Researcher: The target is a bacterial DUF1330 domain-containing protein. Which site on it are we considering?

Modeller: A surface where a helical stretch meets strands and loops, mixing charged side chains, hydrophobic ones and exposed backbone. Every structure and outcome we discuss comes from computational prediction, with nothing measured.

Researcher: Here is the target: MDTFFWREAAPGFHYPPMPAYIIARVQVRDWERYREYTKRTPAAIEKFGGRFIVRGGETITLEGPTEPDRLVIIEFPSLDEAKAFYHSEEYSEAKKFREGAATGQFLAVEGWSG

The starting binder is an antibody Fv, numbered sequentially along each chain: VH: QVQLQESGPGLVKPSETLSLTCTVSGFSVSDHHLHWVRQAPGKGLEWLGVITNKRDTLYNTPFTSRLTISVDTSKNQFSLKLSSVTAADTAVYYCARAANGSLAHWGQGTLVTVSS VL: EIVLTQSPDFQSVTPKEKVTITCRASQSIMTYLHWYQQKPDQSPKLLIKHTSTLQSGIPSRFSGSGSGTDFTLTINSLEAEDAATYYCQQSDFDFYTFGQGTKLEIK

In silico complex, binder last:
Amino acid sequence: MDTFFWREAAPGFHYPPMPAYIIARVQVRDWERYREYTKRTPAAIEKFGGRFIVRGGETITLEGPTEPDRLVIIEFPSLDEAKAFYHSEEYSEAKKFREGAATGQFLAVEGWSG
Amino acid sequence: QVQLQESGPGLVKPSETLSLTCTVSGFSVSDHHLHWVRQAPGKGLEWLGVITNKRDTLYNTPFTSRLTISVDTSKNQFSLKLSSVTAADTAVYYCARAANGSLAHWGQGTLVTVSS
Amino acid sequence: EIVLTQSPDFQSVTPKEKVTITCRASQSIMTYLHWYQQKPDQSPKLLIKHTSTLQSGIPSRFSGSGSGTDFTLTINSLEAEDAATYYCQQSDFDFYTFGQGTKLEIK
């Protein structure tokens, strides 16, 4: 049981794990193969309590160089769940369909509560 | 406000290319994912494809060899070309704009008949 | 391909009745399921997005529920103007699909 303690919180108070996010920046080269990957990821994500909050939506660059990649953001109940999803057998099977079809950067990051 | 309007020939001969244009107002074609959907007479809705605001195109599997979706930003329009048409391609064609997976804005639709 | 199967294909209904239409997906689409109403010679109209979120301007007698593979559109206290064809559509996958449609007619 993790105990997070800062100056506004009483001693011994337990906080729930912060939500966490997988953020993916993806360049898709073969959409037919990539489609086979995207058909399989929802079930794997759901198993670990995740949900899509961004899935290739319209991306408008407001400042800086134009964002060239497809953006995906998936929320998980905790950083541990996000990491467990990524290393799971279910996701590892889905990921095989992404090989050769897309490249990308995948980050897991802890959310901000407030 | 947000509006989409299809235009193009209502009659196309078999084996030729069906070509439609969607003219939009109230938004820029550069900022949104833009879709084509069709409906054969008496039948259900059939998704054809999308062009993303990054110009990636995704086409429904039966149409991958025949469908081209493109954008003309100077005219604020996007277009559909469907090659090698047959009578099975007779339908009302709709352009639409999605937001987070739902199609909230649709054109009026235009009937295209494929006939000799 | 994700297939959406609606039930029933057709239903004759009486005003004031509760109407339930189902949509079943061939694989999990989580909550990425949307409902449309289409009247003759009109474009489809978005009713409900993301399973249960009512689109602005749609009467509260319409509601949606479900997750995973099984989804329901409910019309509480049907009105005559609700005679139409209803479609579900999935967006959990980058390739969209529609259900085959459910036609409601007034008795």

The best design so far is our reference, beginning with this one. Would swapping it for the heavy-chain Lys54→Ser/Thr57→Lys variant improve our hit?

Modeller: No, the prediction is a setback. The pair moves a positive charge along CDR-H2. Neither this variant nor the starting design is placed reliably on the target, so contacts cannot explain the result.

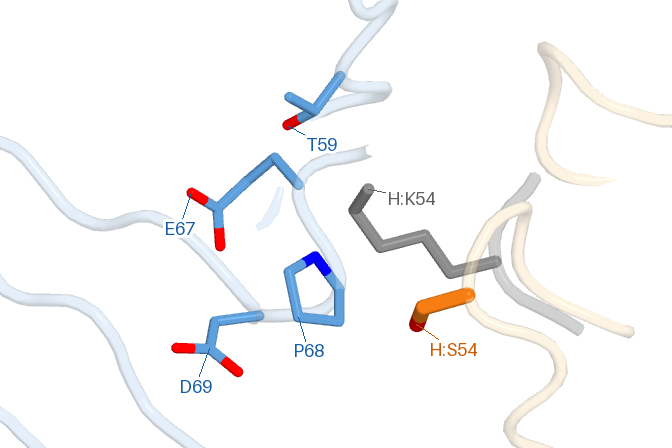
Heavy-chain Lys54→Ser, with the old side chain gray, the new one orange, and target Thr59, Glu67, Pro68 and Asp69 blue. Throughout, dashed lines are the polar contacts of just the one model drawn; the discussion ignores those that don't recur across predictions.

Researcher: Does heavy-chain Lys54→Ser alone bind more tightly than the reference?

Modeller: No, it is predicted to bind less tightly. Trading the long, charged lysine for a small hydroxyl side chain is unfavorable here even without the change at 57. The docking remains too uncertain to say why.

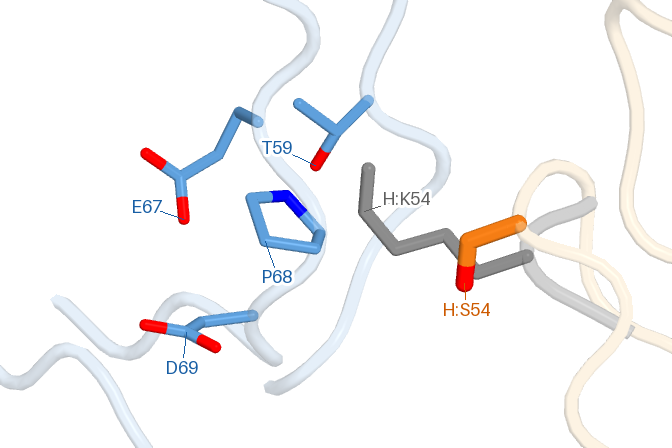
Heavy-chain Lys54→Ser with target Thr59, Glu67, Pro68 and Asp69.

Researcher: Gain, loss or no change from heavy-chain Leu58→Met?

Modeller: Essentially no predicted change, so leucine stays. Both side chains are hydrophobic and similar in size, which may make them interchangeable in CDR-H2, though there are no dependable contacts to check.

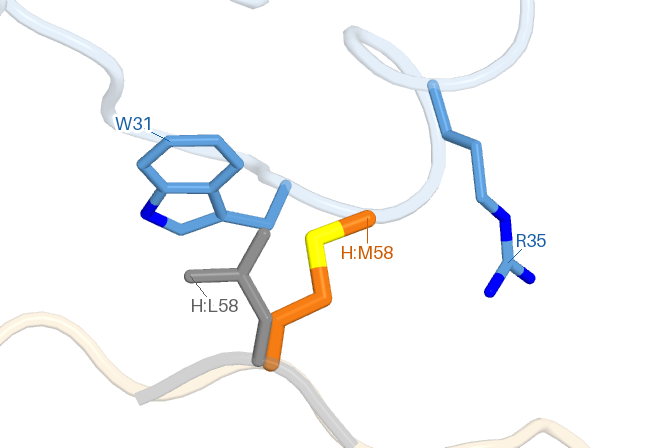
Heavy-chain Leu58→Met with target Trp31 and Arg35.

Researcher: Can you tell me whether heavy-chain His33→Tyr damages the interface?

Modeller: Yes, predicted binding suffers. Tyrosine puts a larger ring with different hydrogen-bonding geometry into CDR-H1, but without a settled pose I cannot tie that to any target residue.

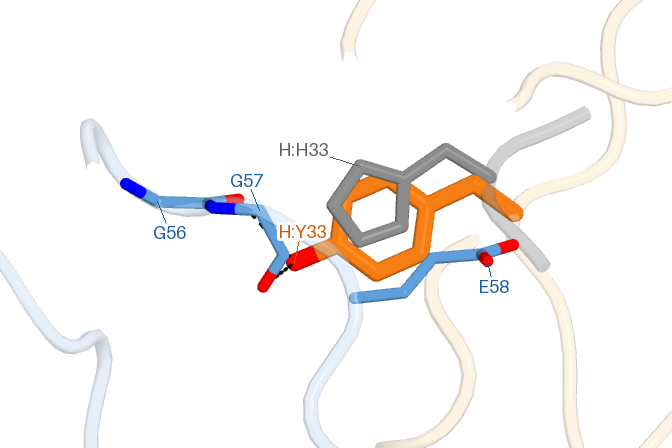
Heavy-chain His33→Tyr with target Gly56, Gly57 and Glu58.

Researcher: Would heavy-chain Leu58→Trp/light-chain Ser28→Pro improve on the reference?

Modeller: No, it is a computed setback. Tryptophan adds bulk to CDR-H2, and proline restricts the CDR-L1 backbone. Either could be responsible, and the complex is too poorly defined to tell.

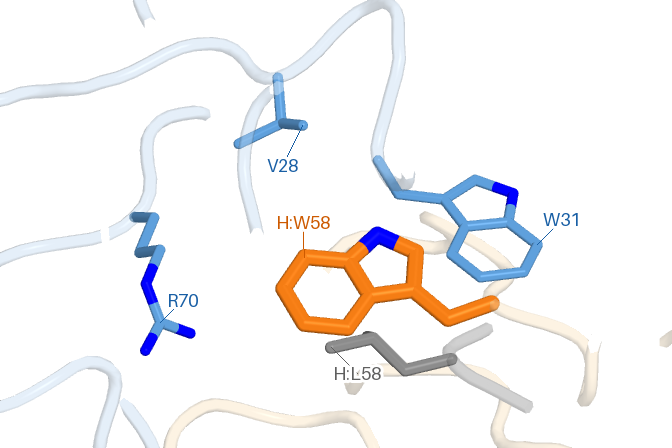
Heavy-chain Leu58→Trp with target Val28, Trp31 and Arg70.

Researcher: Does the heavy-chain Leu58→Asn/light-chain Phe93→Leu variant bind more tightly?

Modeller: No, less tightly, as modelled. It makes a hydrophobic CDR-H2 position polar and removes an aromatic ring from CDR-L3. Lost nonpolar surface is a possible cause, but no trustworthy pose supports that or separates the changes.

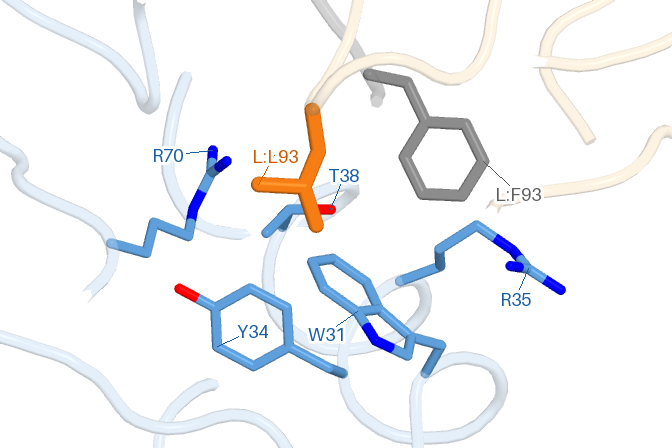
Light-chain Phe93→Leu, the old binder laid onto the new pose, with target Trp31, Arg35 and Thr38.

Researcher: Gain, loss or no change from heavy-chain Asp56→Asn/light-chain Phe93→Arg?

Modeller: A predicted loss. Both changes make the binder more positive, which might suit a site bearing several arginines poorly. With the placement unresolved, that is conjecture.

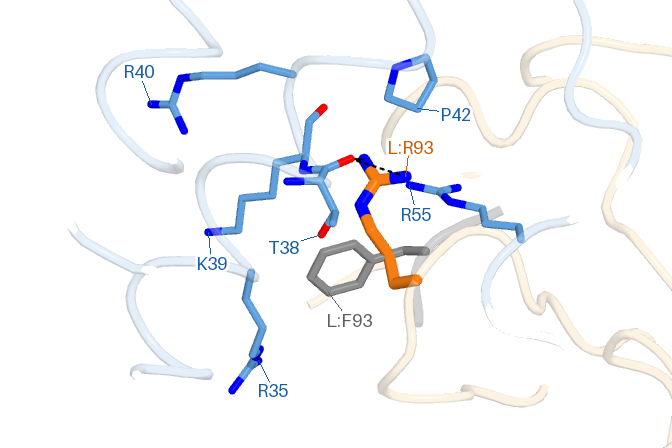
Light-chain Phe93→Arg with target Arg35, Thr38, Lys39 and Arg55.

Researcher: Does heavy-chain Asn53→Ser/light-chain Tyr32→Phe harm the interface?

Modeller: Yes, binding is expected to suffer. One change shortens a polar side chain in CDR-H2, and the other removes a hydroxyl from CDR-L1. Again, there are no reliable contacts to explain it.

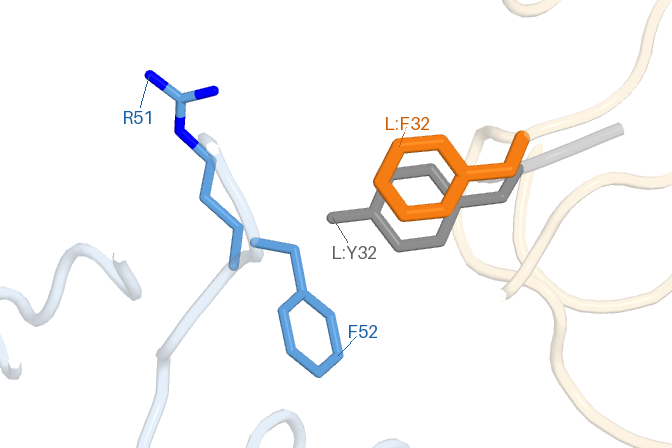
Light-chain Tyr32→Phe with target Arg51 and Phe52.

Researcher: Would swapping the reference for heavy-chain Lys54→Ser/Gly101→Tyr improve our hit?

Modeller: Yes, a predicted improvement, and it becomes the reference. The binder now takes a defined pose. Heavy-chain Tyr101, in CDR-H3, lies against target Arg55 and Gly57 and hydrogen-bonds to the backbone of that arginine. Heavy-chain Ser54 makes no consistent contact and is unfavorable alone, so the gain appears to come from the tyrosine. A flat ring can plausibly cover this glycine-rich target loop, whereas the original glycine has no side chain to offer.

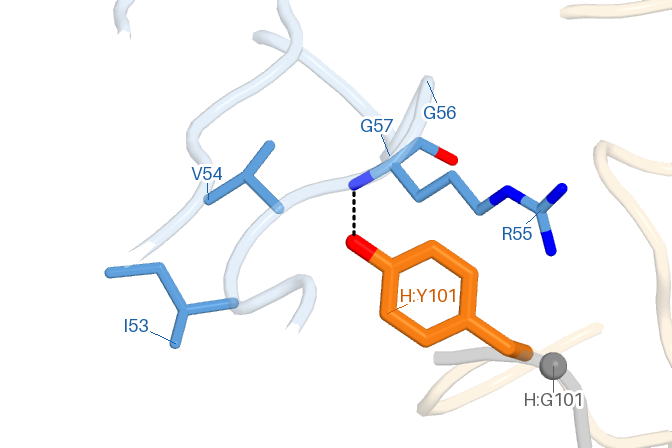
Heavy-chain Gly101→Tyr with target Arg55, Gly56 and Gly57.

Researcher: Does heavy-chain His33→Ser/Asn53→Asp bind more tightly than this reference?

Modeller: No, far less tightly by prediction. In the reference, heavy-chain His33 hydrogen-bonds to the backbone of target Gly56 and, through its own backbone, to target Glu58. Heavy-chain Asn53 bonds to the backbone of target Thr59, and both binder residues rest against Glu58. The variant loses its defined pose. Serine may be too short, and aspartate may be repelled by the glutamate, but this pair cannot distinguish those effects.

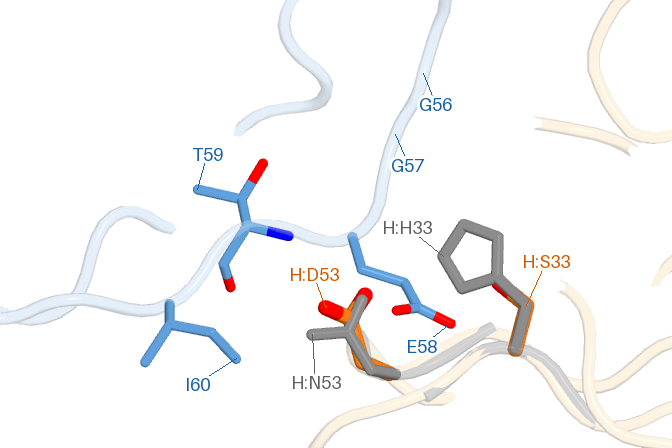
Heavy-chain His33→Ser/Asn53→Asp, laid onto the earlier design's pose, with target Gly56 through Ile60.

Researcher: Gain, loss or no change from heavy-chain His33→Ser alone?

Modeller: A large predicted loss. This change is enough to unsettle the pose, probably because serine cannot reproduce histidine's bond to target Gly56 or its packing against Glu58. Tyrosine also fares worse in the starting design, suggesting that histidine's particular size and geometry matter.

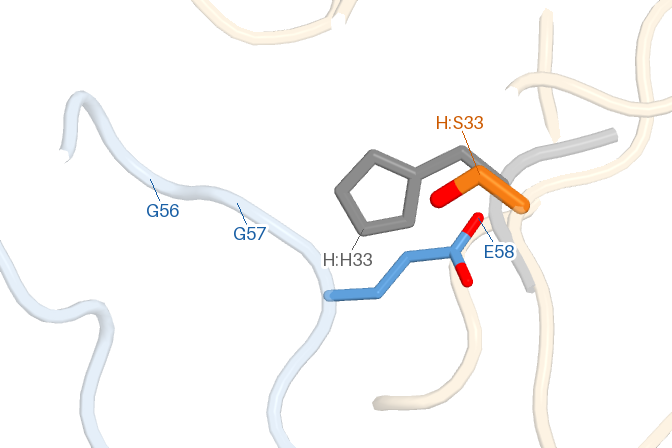
Heavy-chain His33→Ser with target Gly56, Gly57 and Glu58.

Researcher: Can you tell me whether light-chain Asp92→Tyr damages the interface?

Modeller: No, predicted binding benefits greatly, and this becomes the reference. The CDR-L3 aspartate forms a salt bridge with target Arg55. Tyrosine gives that up, sits against target Pro42 and hydrogen-bonds to Arg55 through its own backbone. Aromatic rings pair well with proline, which may outweigh the lost charge pair.

The pose also shifts. Heavy-chain Thr61 gains a hydrogen bond to target Glu32, and light-chain Asp94 meets target Trp31. Meanwhile, heavy-chain Tyr101 loses its contacts with target Arg55, and light-chain Ser28 its bond to target Glu46. The benefit may belong to this whole rearrangement.

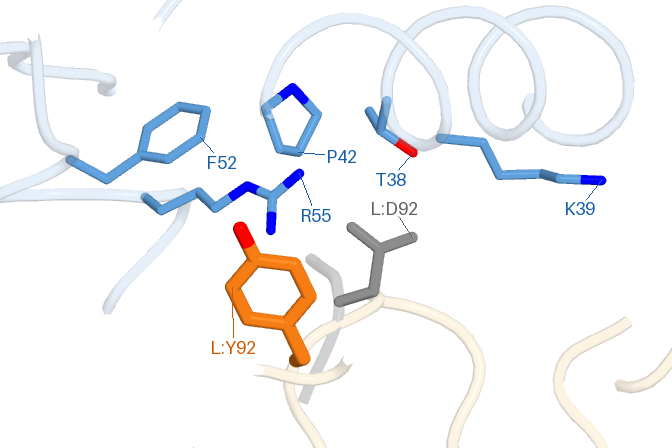
Light-chain Asp92→Tyr with target Thr38, Lys39, Pro42 and Arg55.

Researcher: Would light-chain Phe93→Leu improve our hit?

Modeller: No, it is a large computed setback. Phenylalanine lies across Thr38 and Lys39 on the target helix, while leucine keeps only Lys39. The bond from heavy-chain Thr61 to target Glu32 also disappears, so the ring may help seat the whole binder.

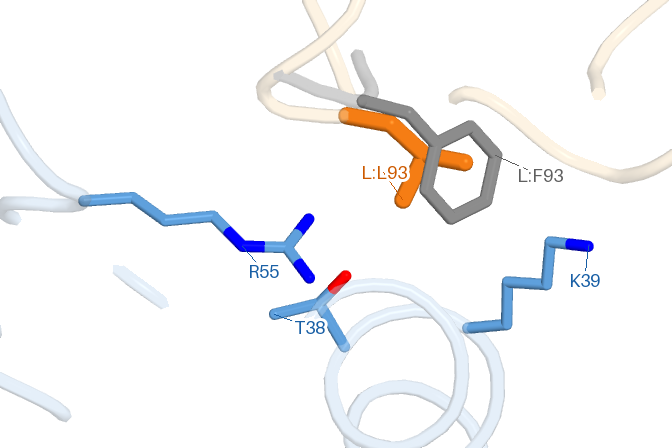
Light-chain Phe93→Leu with target Thr38, Lys39 and Arg55.

Researcher: Does heavy-chain Thr57→Lys bind more tightly than the reference?

Modeller: Yes, more tightly in the prediction, so it is carried forward in the new reference. Both threonine and lysine only graze target Trp31 from CDR-H2, so the contacts do not explain the gain. The same change appears in the unfavorable first variant, a reminder that a pair's result need not describe each member in another background.

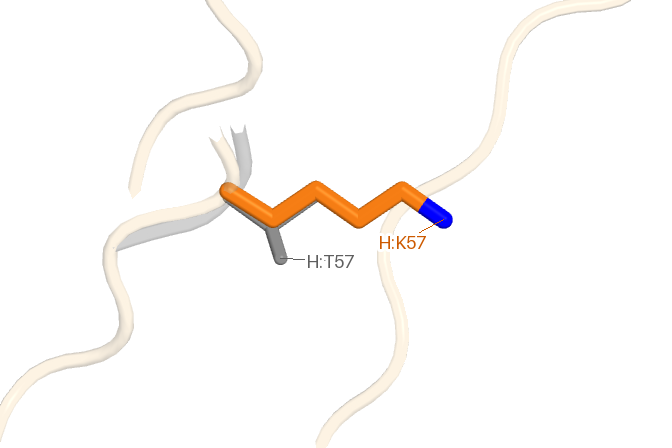
Heavy-chain Thr57→Lys, with no target residue close enough to be drawn.

Researcher: Gain, loss or no change from light-chain Tyr92→Gln/Phe93→Trp?

Modeller: A large loss, as modelled. Glutamine keeps tyrosine's contacts with target Pro42 and Arg55. Tryptophan still covers target Thr38 and Lys39, adds a hydrogen bond to Thr38 and reaches Arg35. Elsewhere, heavy-chain Tyr101 and light-chain Tyr32 gain bonds to the target backbone at Arg55 and Phe52 respectively, and light-chain Met30 meets target Glu46. Yet heavy-chain Thr61 loses both its bond and its packing with target Glu32. The added contacts may come with a poorer overall fit, and neither change can be blamed alone.

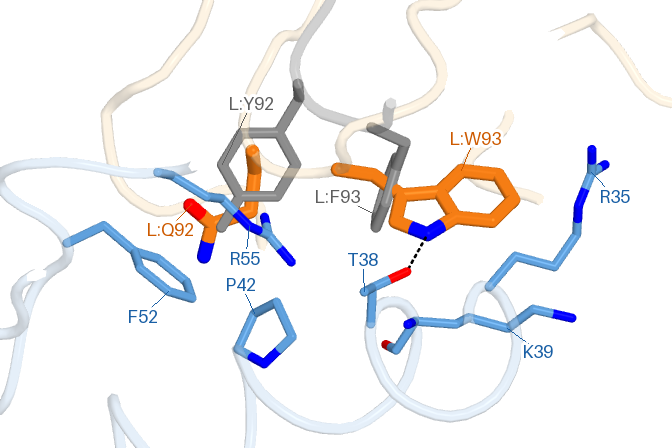
Light-chain Tyr92→Gln/Phe93→Trp with target Arg35, Thr38, Lys39, Pro42 and Arg55.

Researcher: Does light-chain Phe93→Ile damage the interface?

Modeller: Yes, predicted binding suffers badly. Isoleucine retains target Lys39 but loses Thr38. Heavy-chain Thr61 parts from target Glu32, and light-chain Gln27 loses its hydrogen bond to the backbone of target Lys39. Heavy-chain Tyr101 regains its bond to the backbone of target Arg55, apparently without compensating. A branched side chain seems a poor substitute for the flat ring.

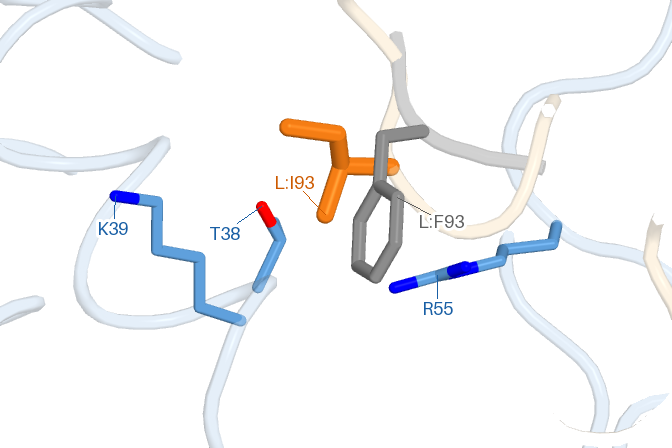
Light-chain Phe93→Ile with target Thr38, Lys39 and Arg55.

Researcher: With heavy-chain Lys57 now present, would light-chain Phe93→Leu improve on the reference?

Modeller: No, again a large predicted setback. Where phenylalanine rests on target Thr38 and Lys39, leucine only brushes Thr38, Pro42 and Arg55. The links from heavy-chain Thr61 to target Glu32 and from light-chain Gln27 to target Lys39 are lost too. Hydrophobicity alone appears insufficient here.

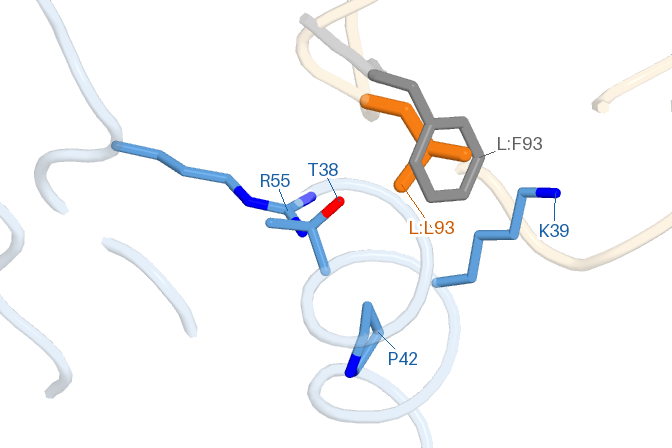
Light-chain Phe93→Leu with target Thr38, Lys39, Pro42 and Arg55.

Researcher: Which design is best overall?

Modeller: The one carrying heavy-chain Lys54→Ser/Thr57→Lys/Gly101→Tyr and light-chain Asp92→Tyr. It is predicted to be far better than the start, with moderate confidence in its interface. Its sequence is: VH: QVQLQESGPGLVKPSETLSLTCTVSGFSVSDHHLHWVRQAPGKGLEWLGVITNSRDKLYNTPFTSRLTISVDTSKNQFSLKLSSVTAADTAVYYCARAANYSLAHWGQGTLVTVSS VL: EIVLTQSPDFQSVTPKEKVTITCRASQSIMTYLHWYQQKPDQSPKLLIKHTSTLQSGIPSRFSGSGSGTDFTLTINSLEAEDAATYYCQQSYFDFYTFGQGTKLEIK

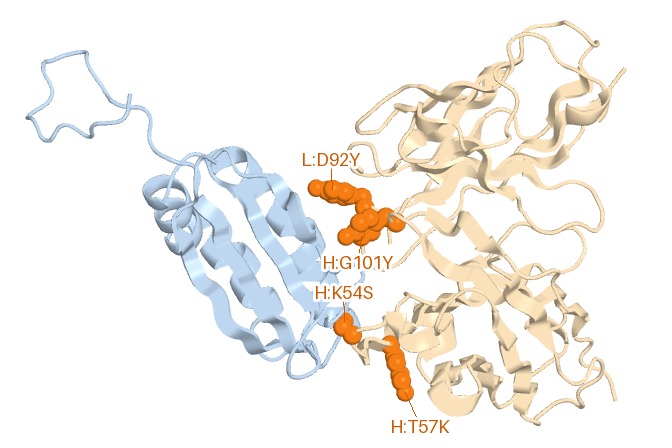
The final complex, with the target pale blue, the binder pale orange and side chains that differ from the start as orange spheres.

Researcher: What does this target want from a binder?

Modeller: Along the target's Gly56 to Ile60 loop, the predictions favor side chains that combine packing with hydrogen bonds to its backbone: heavy-chain His33 to Gly56, Tyr101 to Gly57 in the final pose, and Asn53 to Thr59. Heavy-chain His32, His33 and Asn53 also gather around target Glu58.

On the helical side, they favor aromatic rings in CDR-L3, with light-chain Tyr92 on target Pro42 and light-chain Phe93 across target Thr38 and Lys39. Heavy-chain Asp56 and Leu58 and light-chain Asp94 and Phe95 surround target Trp31, that Asp94 pairs with target Arg70, and heavy-chain framework Thr61 bonds to target Glu32 and Arg35, though no variant isolates these contacts. Lysine is favored at heavy-chain 57 for unclear reasons, while heavy-chain Ser54 shows no benefit of its own.

The predictions argue against serine or tyrosine at heavy-chain 33, leucine or isoleucine at light-chain 93, and the light-chain Gln92/Trp93 pair. They also warn against keeping aspartate at light-chain 92 merely for its salt bridge, or preferring a variant simply because it makes more contacts.